# Design review: a minibinder for a putative pre-16S rRNA nuclease

Target, a putative pre-16S rRNA nuclease from Lachnospiraceae (possibly one domain of it): MGLDYGSKTIGVAISDELGLTAQPFETIERSGENKLRRSLARISEIVKEKNIRKIVVGLPVNMSGENGERVALTLAFVEKLKSRVDVPIIMQDERLTTMEADEILDESGVKKKDRKQFIDQIAAGIILREYMEKENGQ

Starting minibinder, 68 residues: SNEEERERIRRELKGIIPILLMEYYEVRQKNRAAEAALGPESPLAKSYRATMRTIASMIQSLMDLVYQ

Computed backbone of the complex, before any changes:
Amino acid sequence: MGLDYGSKTIGVAISDELGLTAQPFETIERSGENKLRRSLARISEIVKEKNIRKIVVGLPVNMSGENGERVALTLAFVEKLKSRVDVPIIMQDERLTTMEADEILDESGVKKKDRKQFIDQIAAGIILREYMEKENGQ
Amino acid sequence: SNEEERERIRRELKGIIPILLMEYYEVRQKNRAAEAALGPESPLAKSYRATMRTIASMIQSLMDLVYQ
Repeated sequence: MGLDYGSKTIGVAISDELGLTAQPFETIERSGENKLRRSLARISEIVKEKNIRKIVVGLPVNMSGENGERVALTLAFVEKLKSRVDVPIIMQDERLTTMEADEILDESGVKKKDRKQFIDQIAAGIILREYMEKENGQ
Repeated sequence: SNEEERERIRRELKGIIPILLMEYYEVRQKNRAAEAALGPESPLAKSYRATMRTIASMIQSLMDLVYQ
């Protein structure tokens, strides 16, 4: 399972049973009424329902140190997630992943007003696919 | 009923859009590799870009149908 931890949403992607493709699955809302606890509970449900064996979380490393807050927030989220699931959690560098997801939406002609619905799922899919490629290429 | 069936079809079509977006990404990566290896005007790279345009057109059509 791939996760893109955003400020307002969490993008979720899952692999097929053969481990060949990364498929967008869900966008979890983190709006003001939805506490972090609800998000963690939903992820735990997906892990059980889909028999997930591994979680890959995007690490929003930037070329500058100015975005260290996003990394810190992501790591804090991962520490809480560890208490809710029994599977390994792996961090994947995502420096280009969000930009690529946005480019794909733009190139595909998805209007700006509609992009929020997809961008986190697609970023999660790219994160998971890049991890799977790295594993298979080894 | 027809109304229930129409809503089910709409949900199914909505679920296809993220799948097509990922397909677009996959072909885009193949095109980058083909351009690097064979050049941007190679038949393989051109074929990948044509496929990307087709997928983008399908995405746009589904967006219009589902999210009017």

The site is mostly helical. Target residues P24, I104, L105, F118, I122 and I126 form a nonpolar surface, bordered by acidic E100, E103 and E107, basic R129, and a loop following S108. Helix 1 of the binder lies across this surface, while helix 2 meets the target between S108 and F118.

All structures and effects on binding described here are computed predictions, not laboratory measurements. Each mutant is built on the best binder so far, called the reference, and compared with it.

## The middle of helix 1 and the end of helix 2

The first mutant combines L21->K and Y25->E. L21 rests against target L105, F118 and I122, while Y25 contacts target I104, I126 and R129 and hydrogen-bonds to E130. In the model, the pair renders the binder far less sticky toward the target. No reliable placement emerges, so new contacts cannot be read. Burying charges on a nonpolar surface is the likely cost, though the two mutations cannot be separated.

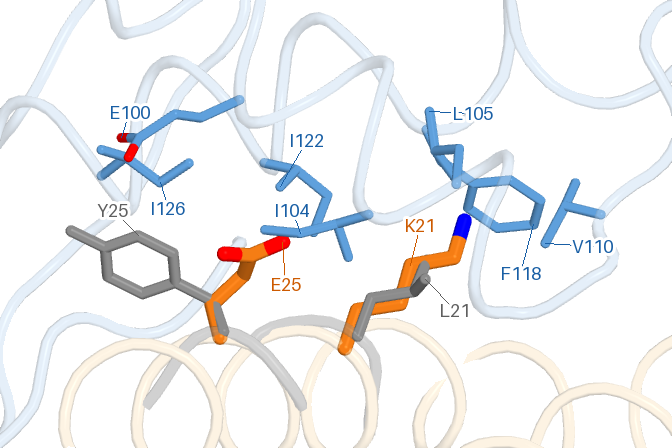
L21->K and Y25->E, laid onto the earlier pose near target I104, L105, F118 and I122, with old side chains gray, new ones orange and target residues blue. Throughout, dashed lines are the polar contacts of just the one model drawn; the text counts only contacts that most of the models share.

P18->I comes with Y25->V. P18 touches target P24 and F118, and Y25 spans target I104, I126, R129 and E130. Engineered into the reference, these mutations loosen predicted binding. Both new residues keep their packing partners, but valine cannot hydrogen-bond to target E130, and binder Q60 loses its bond to the backbone of target S108. These losses may outweigh a new salt bridge from binder R28 to target E100.

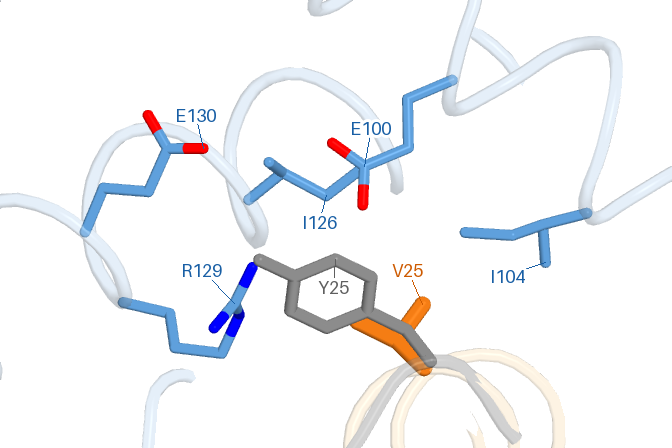
Y25->V beside target I104, I126, R129 and E130.

Y67->N changes a helix 2 residue that hydrogen-bonds to target Q117 and leans on Q117 and F118. What it does to predicted binding is strengthen it, and this mutant becomes the reference. N67 gives up those contacts for a hydrogen bond to target D114. A small polar side chain may suit this edge of the site better than a ring.

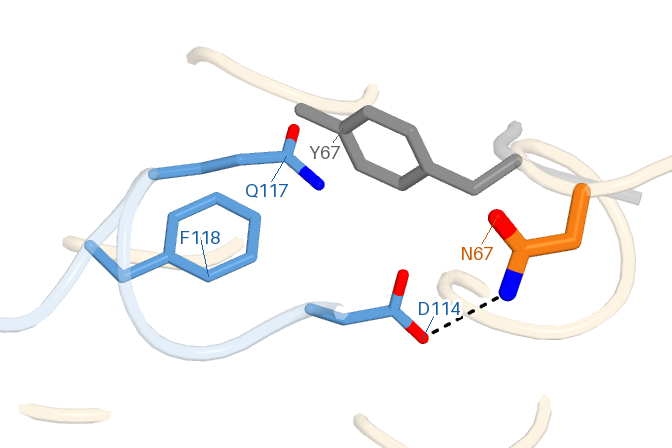
Y67->N beside target D114, Q117 and F118.

The next mutant carries Y25->I and N67->H. In the current reference, Y25 lies against target I104, I126 and R129, and N67 bonds to target D114. When it comes to this pair, modelled binding gets much worse. H67 keeps the bond, whereas I25 no longer reaches target R129, and binder I59 parts from target S108. Losing the tyrosine's reach is a plausible cause, but histidine may contribute.

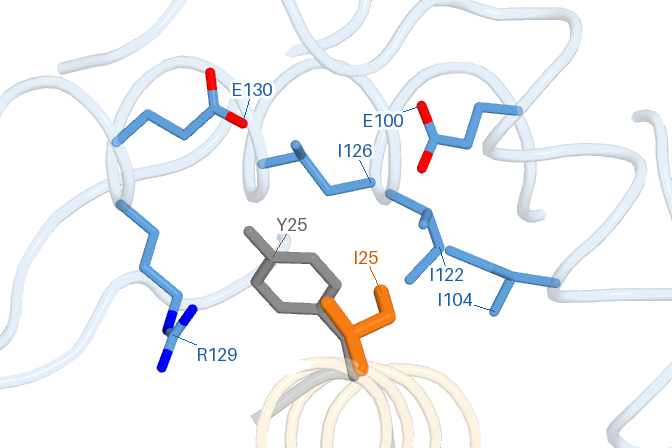
Y25->I among target I104, I126 and R129.

L21->M and Y24->N replace the leucine on target L105, F118 and I122 and a tyrosine that touches target I104 and hydrogen-bonds to E107. The predicted affinity roughly equals that of the reference, which is retained. M21 extends its contacts to target S108 and V110, while N24 leaves target I104 and bonds to the backbone of E107. Gains and losses may cancel, with methionine preserving the nonpolar character of position 21.

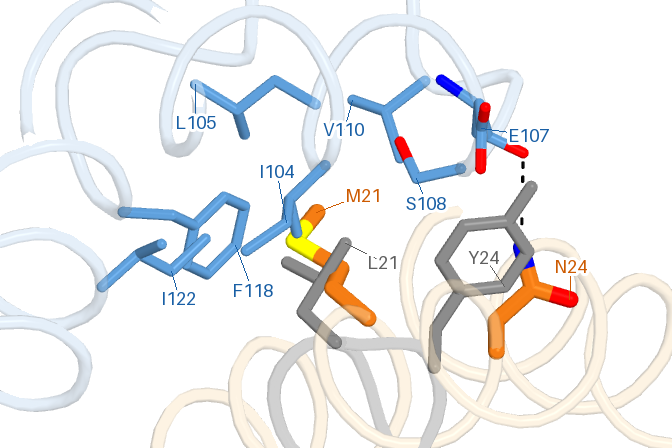
L21->M and Y24->N near target I104, L105, E107, S108 and F118.

## Helix 1 along target P24, F118 and R129

K14->L and Q29->R alter two peripheral residues: K14 only grazes target Q117 and F118, and Q29 hardly reaches target E100. The pair seems to help computed binding, and both mutations enter the reference. L14 settles against target F118, and R29 forms a salt bridge with target E133, despite lying near the positive R129 of the target. The nonpolar contact, the charge pair or both could account for the gain.

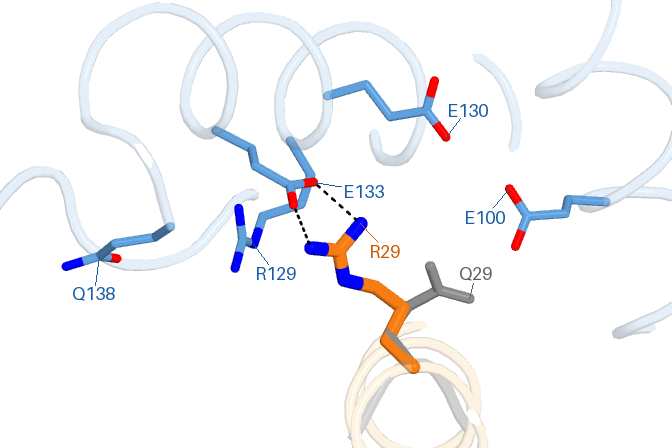
Q29->R near target E100, R129 and E133.

P18->V, on its own, replaces the proline touching target P24 and F118. It renders the binder less sticky in the prediction. V18 touches the same residues, so the contacts do not explain the decline.

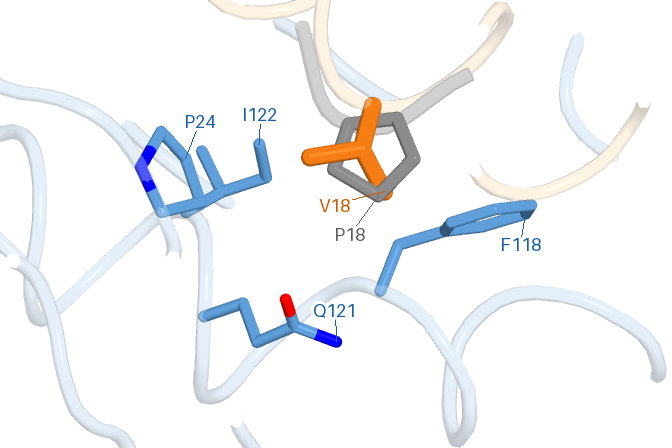
P18->V beside target P24, F118 and I122.

E26->R reverses the charge of a residue that forms a salt bridge with target R129. Built into the reference, the mutation is predicted to loosen binding. R26 still lies against that arginine, so the likely reason is an attraction turned into a repulsion.

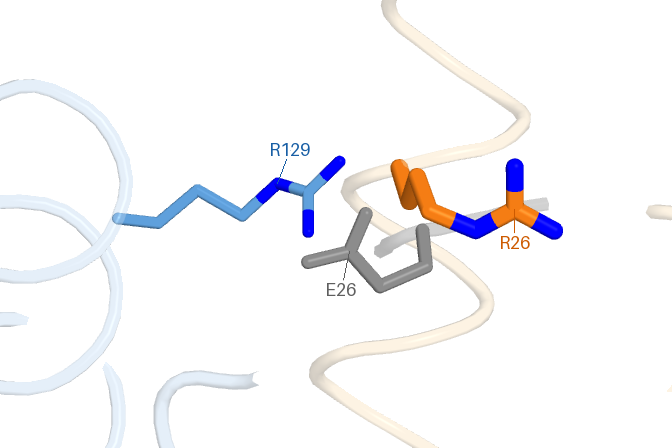
E26->R beside target R129.

M22->L is paired with Q60->K. M22 sits on target P24, I122 and G125, while Q60 bonds to the backbone of target S108 and touches G109. What the pair does to modelled binding is weaken it sharply. L22 keeps the methionine's partners, but K60 only brushes target S108, and binder R28 and R32 lose their salt bridges to target E100. The missing polar contacts may matter, though this mutant alone cannot say which mutation is responsible.

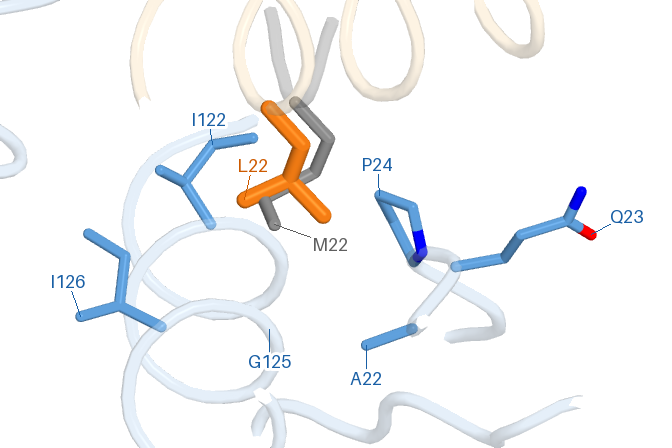
M22->L among target P24, I122 and G125.

Another mutant joins P18->V with M22->L, changing the proline on target P24 and F118 and the methionine on target P24, I122 and G125. With this combination, predicted binding gets much worse. Those contacts persist, and L22 adds packing and a backbone hydrogen bond to target R129, while binder R28 loses its bridge to target E100. The decline exceeds that of P18->V alone, suggesting that branched leucine fits here less well than flexible methionine.

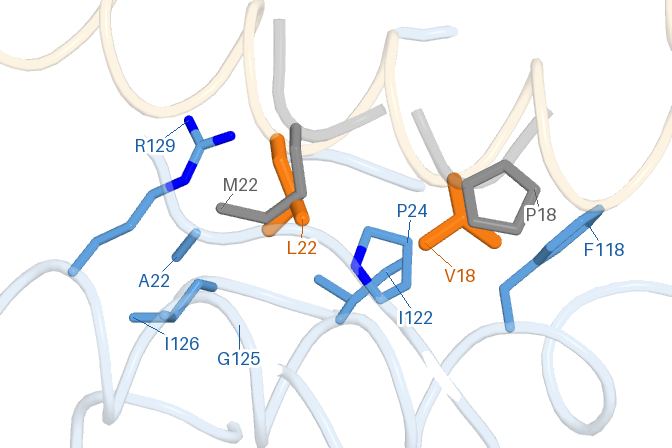
M22->L and P18->V near target P24, F118, I122 and R129.

M22->V and E26->K change that same methionine and the glutamate paired with target R129. The expected affinity trails that of the reference by a wide margin. V22 reaches target P24 but no longer I122 or G125, and K26 puts a positive charge beside target R129. Reduced packing and repulsion probably both contribute, the latter in keeping with E26->R.

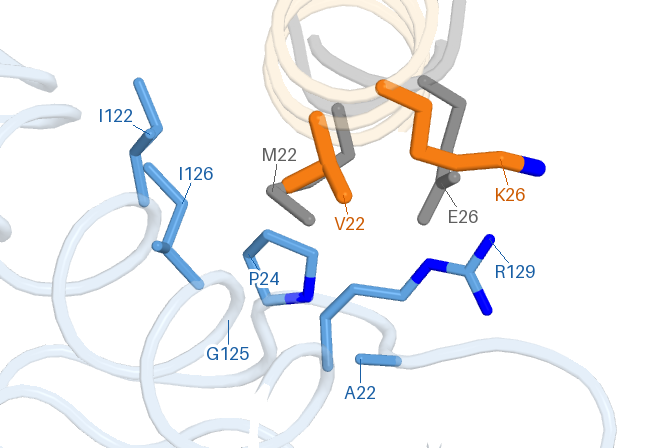
M22->V and E26->K near target P24, I122, G125 and R129.

## Both helices and the target loop after S108

L21->K is combined with M63->R. L21 contacts target L105, F118 and I122, and M63 contacts target D114 and F118. The pair seems to hurt computed binding badly. The model cannot place the binder with any certainty. Both mutants containing K21 behave this way, which suggests that this nonpolar patch rejects charge, although the lysine is never tested alone.

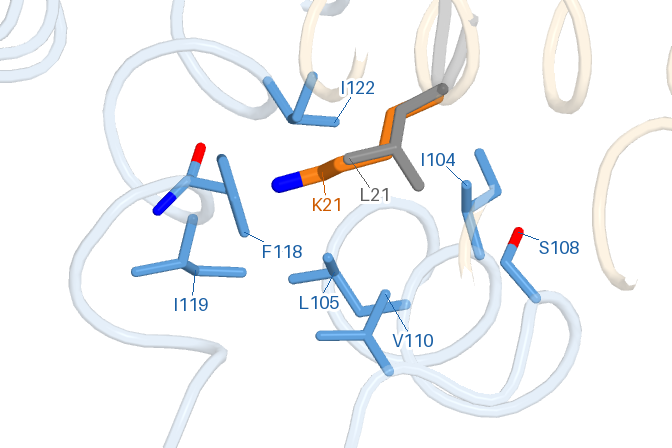
L21->K, laid onto the earlier pose, among target L105, V110, F118 and I122.

P18->V and Q60->K together replace the proline on target P24 and F118 and the glutamine at target S108 and G109. In the model they render the binder stickier, and this mutant becomes the reference. The binder shifts: V18 now meets target P24, I122, G125, I126 and R129, and K60 lies along target G109 and V110. Binder I17 and L21 leave target F118, binder R10 takes up contact with it, and binder R11 bonds to the backbone of target F25.

P18->V alone lowers predicted binding, as does Q60->K alongside M22->L. The benefit therefore appears to depend on the combination, probably through the new placement.

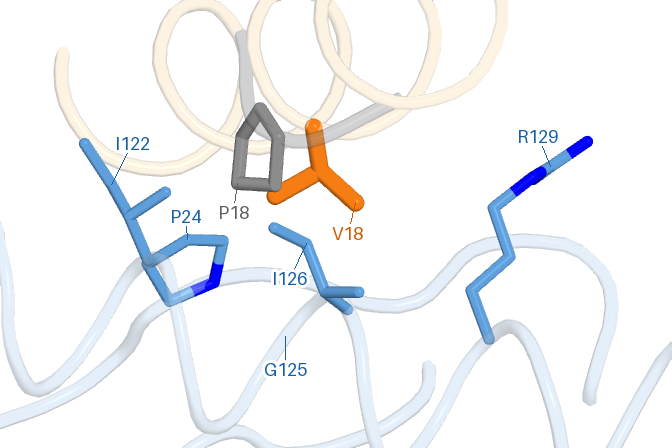
P18->V, with the old binder laid onto the new pose, near target P24, I122, G125, I126 and R129.

A56->S adds a hydroxyl to a small residue resting on target S108. Introduced into the reference, it greatly loosens predicted binding. S56 gains a hydrogen bond to the backbone of target S108, but the binder moves again. Its I17, V18 and L21 return to target F118, while its R10 and R11 lose their holds on target F118 and F25. The new bond may favor something like the earlier placement, at the expense of the wider interface.

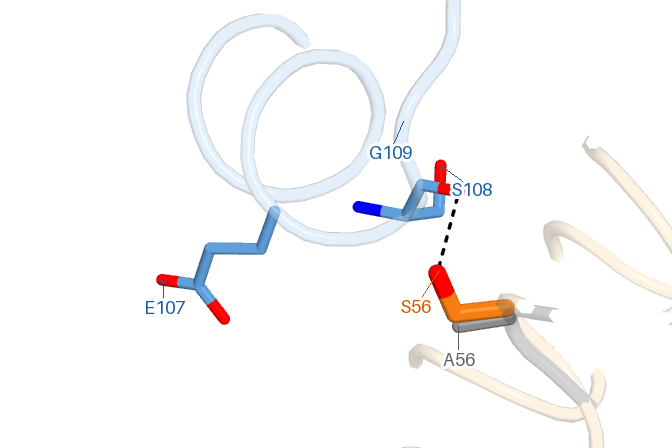
A56->S, with the old binder laid onto the new pose, beside target E107, S108 and G109.

## Helix 1 at target F25 and R95

L14->Y comes with Y25->I. In the reference, L14 nestles among target P24, F118 and I122, while Y25 touches target L96, E100 and I104 and bonds to the backbone of R95. What these mutations do to predicted binding is weaken it severely. Y14 loses target I122, and I25 loses target E100 and the backbone bond. A ring may be too bulky at 14 and isoleucine too short at 25, but neither effect is isolated.

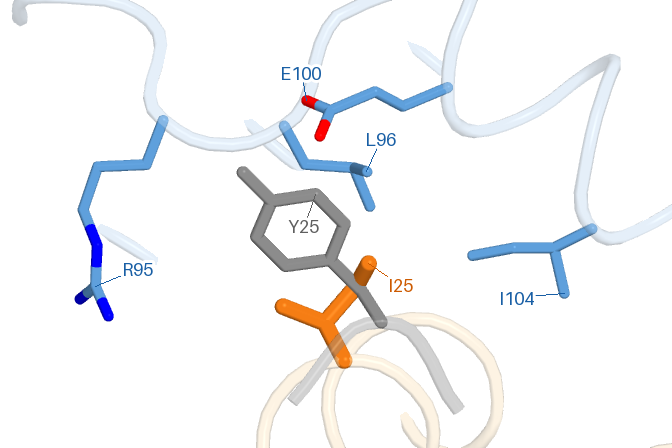
Y25->I beside target R95, L96, E100 and I104.

R11->Q and G15->M replace the arginine that lies on target F25 and bonds to its backbone, and a glycine that skims target A22, Q23 and P24. As for this pair, modelled binding gets far worse. Neither new residue holds a consistent contact, and the binder shifts, pulling its L14 off target P24 and I122. Losing the arginine's anchor, crowding at position 15, or both could displace it.

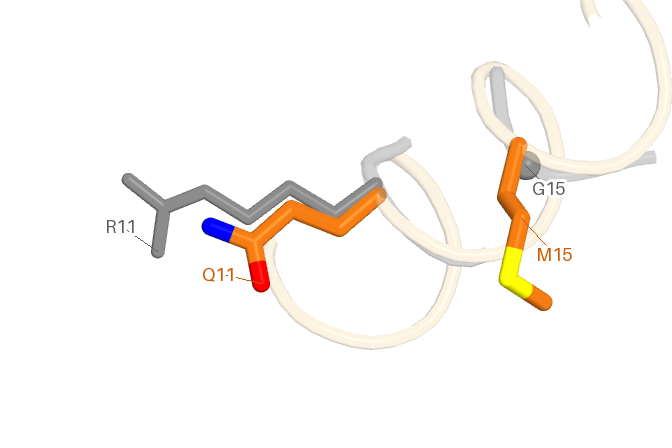
R11->Q and G15->M, with the old binder laid onto the new pose and no target residue near enough to draw.

## The whole interface

The best design is the mutant that adds P18->V and Q60->K to Y67->N, K14->L and Q29->R. Its predicted binding is far better than that of the starting binder, and its interface is modelled with confidence.

Final sequence: SNEEERERIRRELLGIIVILLMEYYEVRRKNRAAEAALGPESPLAKSYRATMRTIASMIKSLMDLVNQ

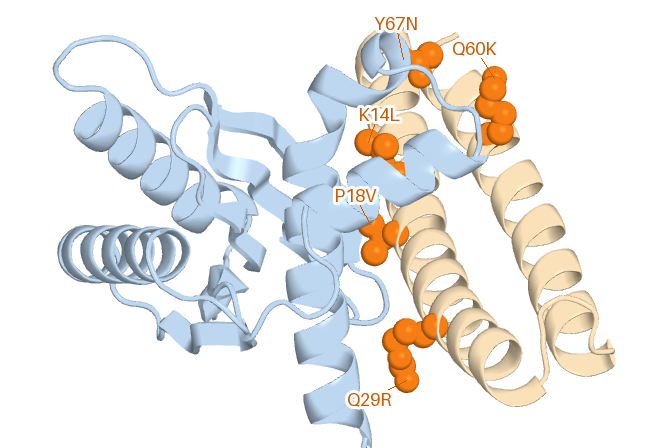
The final complex, with the target pale blue, the binder pale orange and side chains that differ from the start as orange spheres.

The predictions favor a nonpolar face on helix 1, with binder L14, V18, L21 and M22 covering target P24, I104, L105, F118, I122 and I126. Valine at 18 is favored only together with K60, which lies on the target loop. Methionine appears tolerable at 21 in the earlier placement. Tyrosine is the safest choice at 25, since every mutant replacing it fares worse, although each also carries a second mutation.

Around that face, the models favor polar anchors: binder R11 on the backbone of target F25, binder Y24 and R28 at the acidic edge around target E107, and a small hydrogen-bonding residue, binder N67, at target D114. Binder A56 is best left small and nonpolar against target S108.

The predictions argue against charge at binder position 21, leucine or valine at 22, and a positive residue at 26 when it faces target R129, all tested in the earlier placement. In the final one, they disfavor serine at 56 and the joint replacement of R11 and G15 with glutamine and methionine. Any added contact should be judged by how the whole binder sits, because a new hydrogen bond can accompany a large loss in predicted binding.